# Nanobody replacements against a cupin barrel protein

A tryptophan on one of the target's strands marks this binding site, which also takes in nonpolar strand residues and a proline-rich loop. The target is a Cupin 2 conserved barrel domain-containing protein from Actinomycetota, possibly just one domain of it.

Target sequence: METKDLRDLVRFAEEGPRHGTVFESAHLWSEVVCLDRAQELGPIADPDSDGLCLLLAGQVAVQVGRGRRRLGQWGTVLVPAGSELTIRNASIEPAVILLVAAPPPTPRPISE

Starting nanobody (VHH): EVQLVESGGGLVQPGGSLTLSCAASGFTFSVSSMAWYRQAPGKKRELVAGINGAGSTNYMDSVKGRFTISRDNAKNSVYLQMNSLRAEDTAVYYCARVRPGWGGDVLEIHWGQGTLVTVSS

All structures and binding changes here are computed predictions, and none has been measured. Numbering runs sequentially along each chain rather than by an antibody scheme. Each step makes replacements in the binder and is compared with the reference, the best design so far. CDR1, CDR2 and CDR3 are the binder's variable loops.

1. What does I51V+S56D do in CDR2? The pair is expected to hurt. Binder Ser56 hydrogen-bonds to and rests against target Thr106, whereas Asp56 only grazes it, and position 51 stays peripheral. Binder Gly103 also loses its backbone bond to target Arg108. These losses may explain the result, and the start remains the reference.

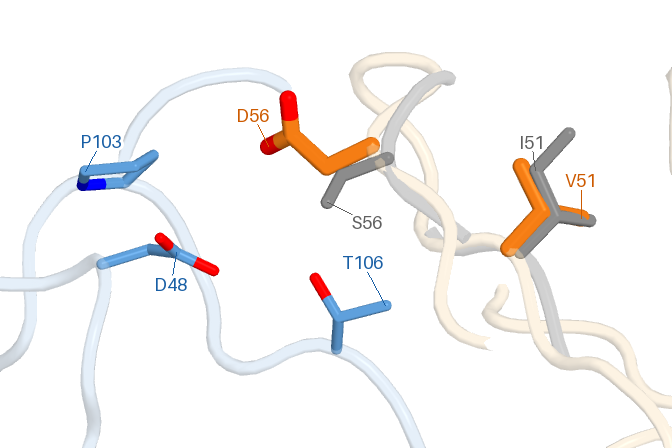
I51V+S56D is shown with old side chains in gray, new ones in orange, and target Asp48, Pro103 and Thr106 in blue. Dashes in these pictures mark polar contacts in a single prediction; the text counts only contacts that most of the models share.

2. How does W102N fare in CDR3? It is predicted to be very harmful. Binder Trp102 sits in a largely nonpolar pocket that includes target Trp29, Ile44, Val79, Leu85 and Ala101. The variant cannot be placed reliably, probably because a small, polar asparagine cannot fill that space.

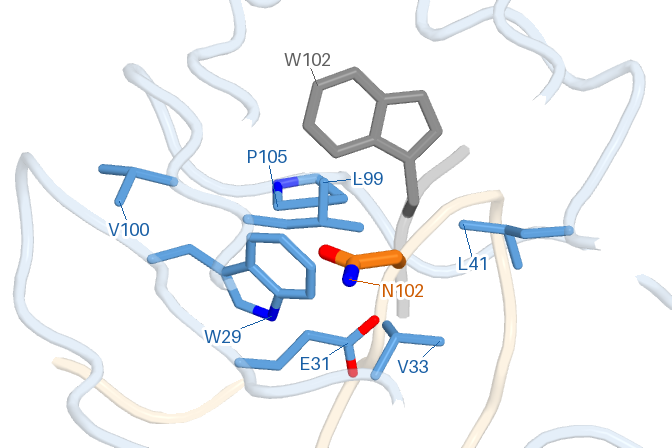
W102N is laid onto the reference pose, with target Trp29, Glu31 and Leu99.

3. What follows from D105M in CDR3? The predicted effect is positive. Binder Asp105 only brushes target Ile44 and Arg108, while methionine settles against Ile44. A flexible nonpolar side chain plausibly suits that isoleucine better, even though binder Gly103 loses its bond to target Asp46. D105M enters the reference.

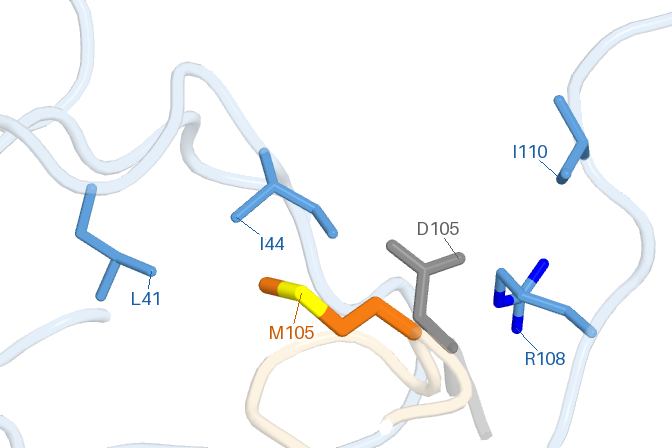
D105M appears with target Leu41, Ile44, Arg108 and Ile110.

4. Does S33R in CDR1 help or hurt? It is expected to hurt. Like serine, binder Arg33 lies against target Pro107, and it adds a salt bridge to target Glu24 and a hydrogen bond to the Pro105 backbone. However, binder Leu47 leaves target Arg108 and Pro109, and binder Asn52 loses its bond to target Pro104. Accommodating the long side chain seems to cost more than it gains.

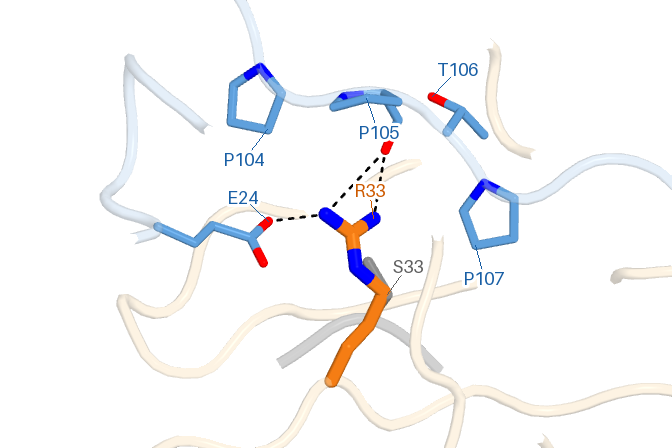
S33R is drawn with target Glu24, Pro105 and Pro107.

5. What about R99Q in CDR3? It is predicted to be harmless, with no clear gain. Glutamine keeps the arginine's hydrogen bond to target Thr21, packs against that residue and adds a bond to target Glu24. A positive charge therefore appears unnecessary here. The reference keeps Arg99.

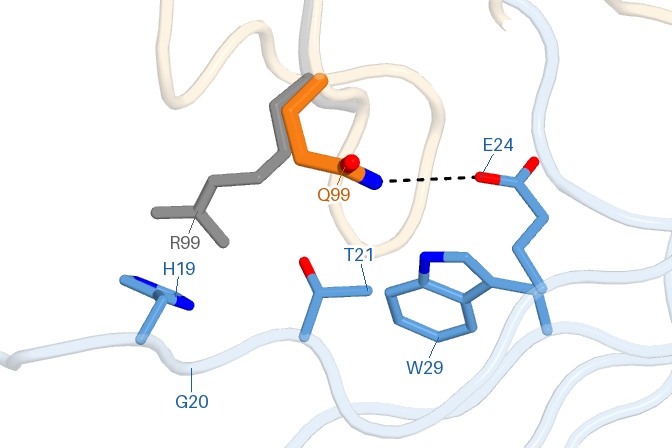
R99Q is shown with target His19, Thr21 and Glu24.

6. How does S33R+I51Y compare? The predicted effect is negative. Binder Arg33 again pairs with target Glu24, with the same losses at binder Leu47 and Asn52. Tyr51 makes no lasting contact, where Ile51 skims target Thr106 and Pro107. The resemblance to step 4 suggests that the arginine is enough to explain the decline.

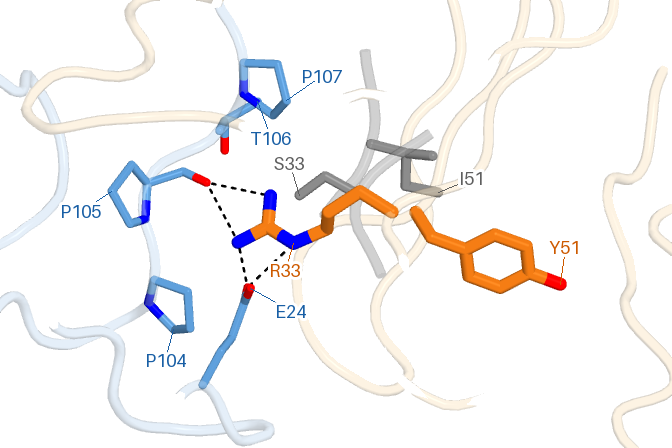
S33R+I51Y appears with target Glu24 and Pro104 through Pro107.

7. What happens with I51P+V106T, in CDR2 and CDR3? This is expected to hurt badly. Binder Ile51 and Val106 make only glancing contact around target Pro107, yet the variant has no dependable modelled position. Contacts do not explain this, though proline might distort the binder's backbone.

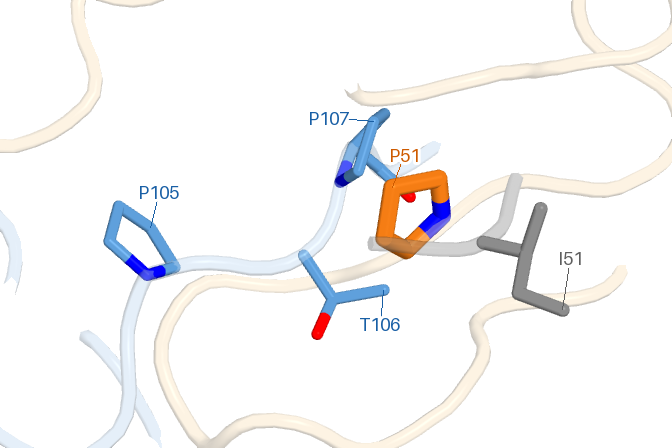
I51P is laid onto the reference pose, with target Pro105, Thr106 and Pro107.

8. What is the effect of W102Y+G103W in CDR3? The pair is predicted to be very harmful. In the reference, Trp102 fills the pocket and the Gly103 backbone bonds to target Arg108, but the variant's placement is uncertain. Tyrosine may underfill the pocket, or the new tryptophan may crowd the loop.

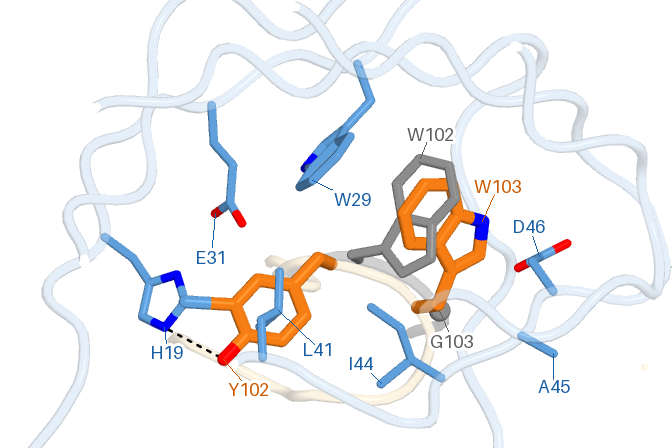
W102Y+G103W is drawn with target Trp29, Ile44 and Asp46.

9. How does V106N fare in CDR3? Its predicted effect is strongly negative. Valine hardly meets target Pro107, whereas asparagine lies against target Arg108 and bonds to its backbone. Meanwhile binder Asn52, Ser56 and Asn58 all lose hydrogen bonds to target Thr106. The new contact may draw the target's loop away from CDR2.

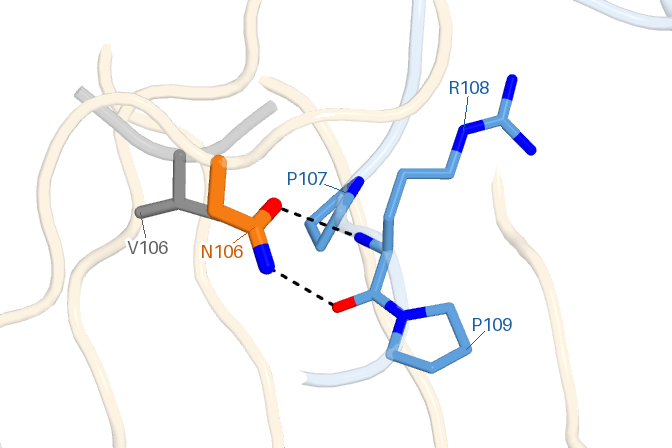
V106N is shown with target Pro107, Arg108 and Pro109.

10. What does N58D do in CDR2? The predicted effect is neutral. Aspartate still rests on target Arg108 but gives up the asparagine's hydrogen bonds to the backbone of target Thr106 and Pro107. Those bonds apparently contribute little on balance. The reference keeps Asn58.

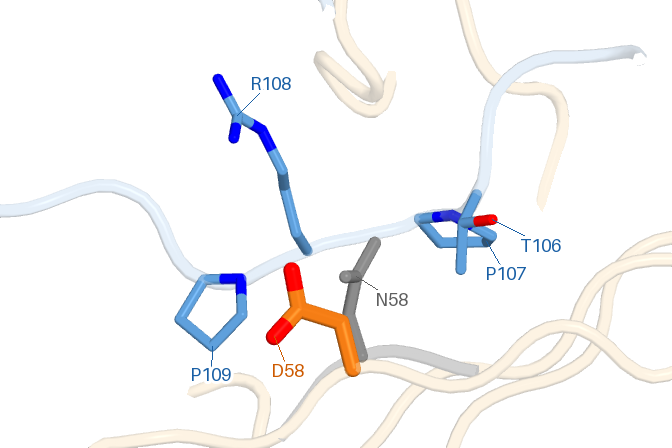
N58D appears with target Thr106 through Pro109.

11. What comes of V31N+N52W, in CDR1 and CDR2? Together they are predicted to be helpful. Binder Asn31 fits against target Glu24 and Ser25, where valine only grazes Glu24. Binder Trp52 lies on target Thr106 and Pro107, giving up the asparagine's bonds to Pro104 and Thr106. Added packing may outweigh this and the contacts lost at binder Ser33, Leu47 and Ser56, but neither replacement can be credited alone. Both join D105M in the reference.

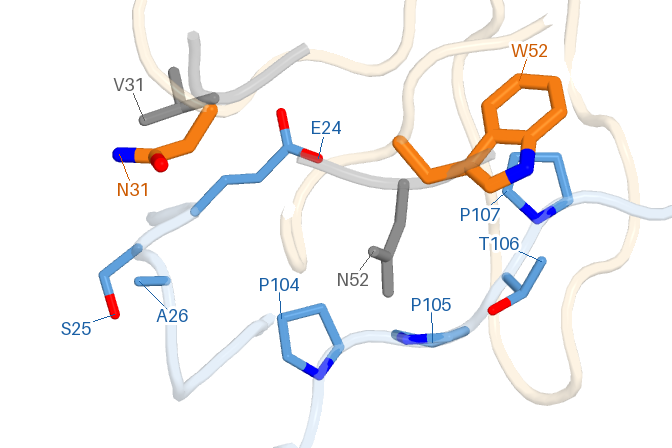
V31N+N52W is drawn with target Glu24, Ser25, Thr106 and Pro107.

12. Does R99G+L107F in CDR3 help or hurt? It is expected to hurt greatly. Binder Arg99 bonds to target Thr21 and the His19 backbone, and binder Leu107 leans on that histidine. No reliable complex emerges for the variant. Glycine may remove an anchor, or phenylalanine may fit poorly.

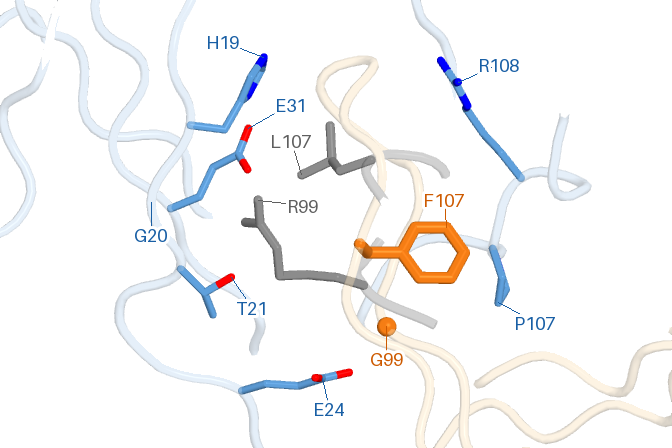
R99G+L107F is shown with target His19, Gly20 and Thr21.

13. How does S32A+G101W, in CDR1 and CDR3, turn out? It is predicted to be very harmful. Binder position 32 loses a faint contact with target Glu24. Unlike the lightly touching glycine, Trp101 presses on target His19, Trp29, Leu41, Ile44 and Leu99 and bonds to Glu31. Yet binder Pro100 loses its backbone bond to target Trp29, and binder Val98 leaves target Pro107, suggesting that the bulk displaces CDR3.

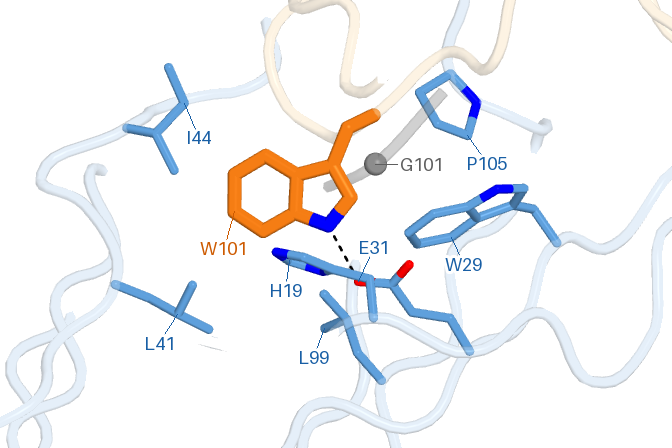
G101W appears with target His19, Trp29, Glu31 and Leu41.

14. What about S32Y+G103V, in the same loops? The predicted effect is strongly negative. Binder Ser32 sits near target Glu24, and binder Gly103 near target Ile44, Ala45 and Asp46. The variant cannot be positioned with confidence. Branched valine may not fit where glycine does, although the tyrosine could contribute.

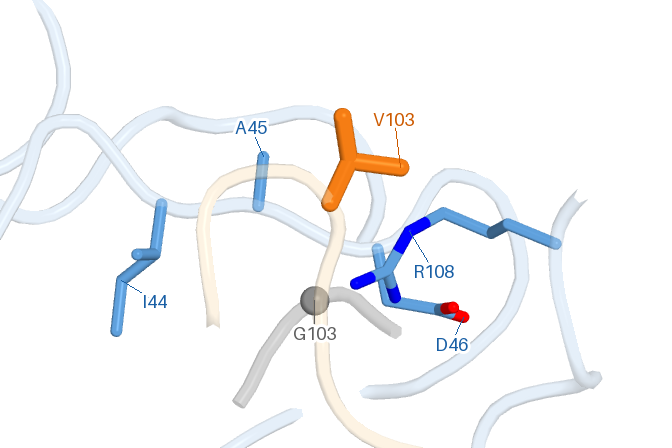
G103V is drawn with target Ile44, Ala45, Asp46 and Arg108.

15. What follows from N58S+P100R, in CDR2 and CDR3? The pair is expected to hurt severely. Binder Asn58 only skims target Thr106 in this reference, while binder Pro100 bonds through its backbone to target Trp29 and rests on Pro107. The variant has no trustworthy placement, perhaps because CDR3 loses the proline's rigidity.

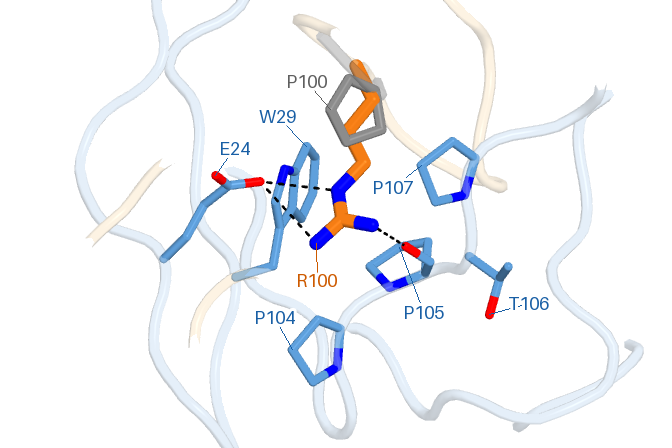
P100R is shown with target Glu24, Trp29 and Pro107.

16. What does W52N+N58W do in CDR2? It is expected to help. Binder Asn52 trades the tryptophan's packing for its earlier bonds to target Pro104 and Thr106, while Trp58, in place of a marginal asparagine, lies against target Arg108 and Pro109. Binder Ser33 and Leu47 regain contacts, and Met105 reaches target Ile110. A broad ring plausibly suits the arginine and proline surfaces, though the replacements are not tested separately. This variant becomes the reference.

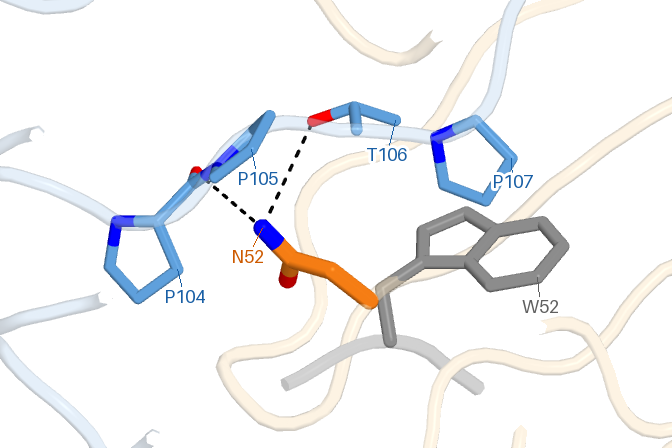
W52N appears with target Pro104 through Pro107.

17. How does G101A+G104P fare in CDR3? It is predicted to be very harmful. Binder Gly101 lies close to target Trp29 and Glu31, and binder Gly104 bonds backbone to backbone with target Arg108. The variant's binding position is unresolved. Proline lacks an amide hydrogen and both replacements restrict the backbone, so the loop may lose its shape.

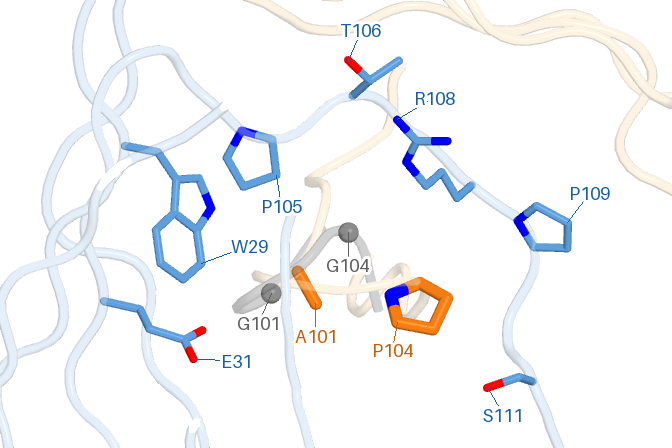
G101A+G104P is drawn with target Trp29, Glu31 and Arg108.

18. What is the effect of P100N in CDR3? The predicted effect is strongly negative. The proline's backbone bond to target Trp29 gives way to a bond to the target's Pro105 backbone and contact with Pro107. Binder Trp102 and Gly103 also lose bonds to target Ile44 and Arg108, respectively. As in step 15, proline seems to hold CDR3 in register.

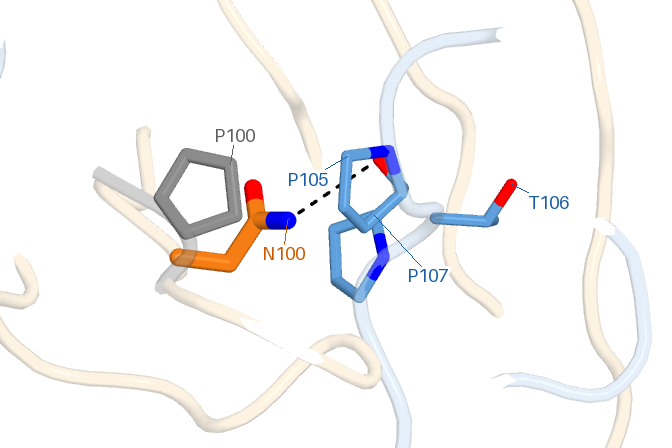
P100N is shown with target Pro105, Thr106 and Pro107.

19. What happens with N52M+G103R, in CDR2 and CDR3? This is expected to hurt badly. Methionine cannot reproduce the bonds from binder Asn52 to target Pro104 and Thr106, and arginine adds bulk and like charge where binder Gly103 meets target Arg108. Without a reliable model of the complex, either explanation is tentative.

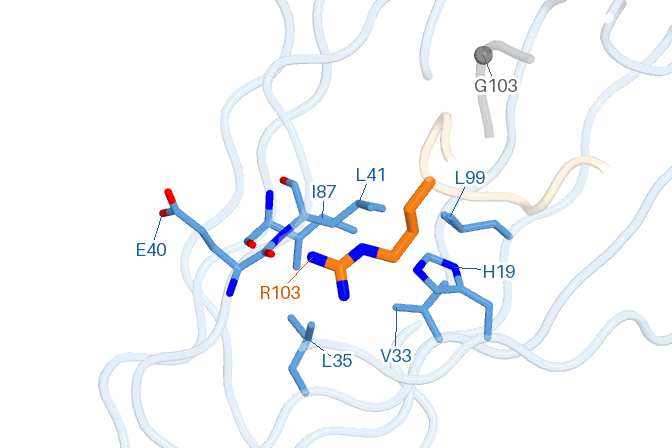
G103R is laid onto the reference pose, with target His19, Leu41 and Leu99.

The best design overall comes from step 16 and carries V31N+N58W+D105M relative to the start. It is predicted to bind far better, and its interface is modelled with confidence.

Final sequence: EVQLVESGGGLVQPGGSLTLSCAASGFTFSNSSMAWYRQAPGKKRELVAGINGAGSTWYMDSVKGRFTISRDNAKNSVYLQMNSLRAEDTAVYYCARVRPGWGGMVLEIHWGQGTLVTVSS

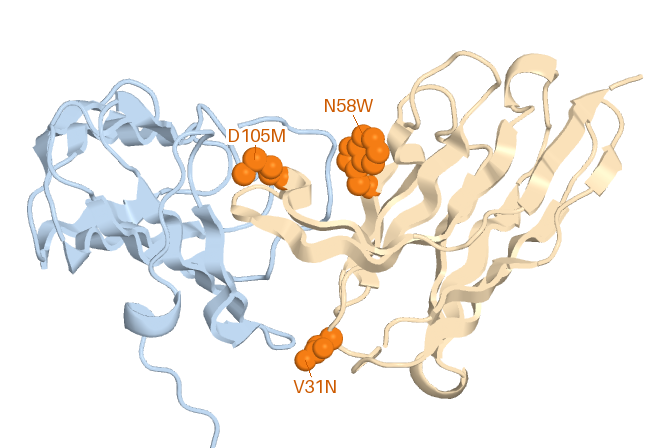
The final complex shows the target in pale blue, the binder in pale orange, and side chains differing from the start as orange spheres.

Against this target, the predictions favor a tryptophan at binder position 102, filling the pocket around target Trp29, and a nonpolar side chain such as Met105 beside target Ile44. They favor keeping binder Pro100 and Val106, and probably glycines 101, 103 and 104, although those are only replaced alongside other residues. At binder position 99, either arginine or glutamine supplies a hydrogen bond to target Thr21.

Along the target's proline-rich loop, the favored binder combines a small Ser33, a hydrogen-bonding Asn52 and an aromatic Trp58, supported by framework Leu47. The predictions disfavor arginine at binder position 33, added bulk at the CDR3 glycines, and new polar contacts that unseat neighboring interactions.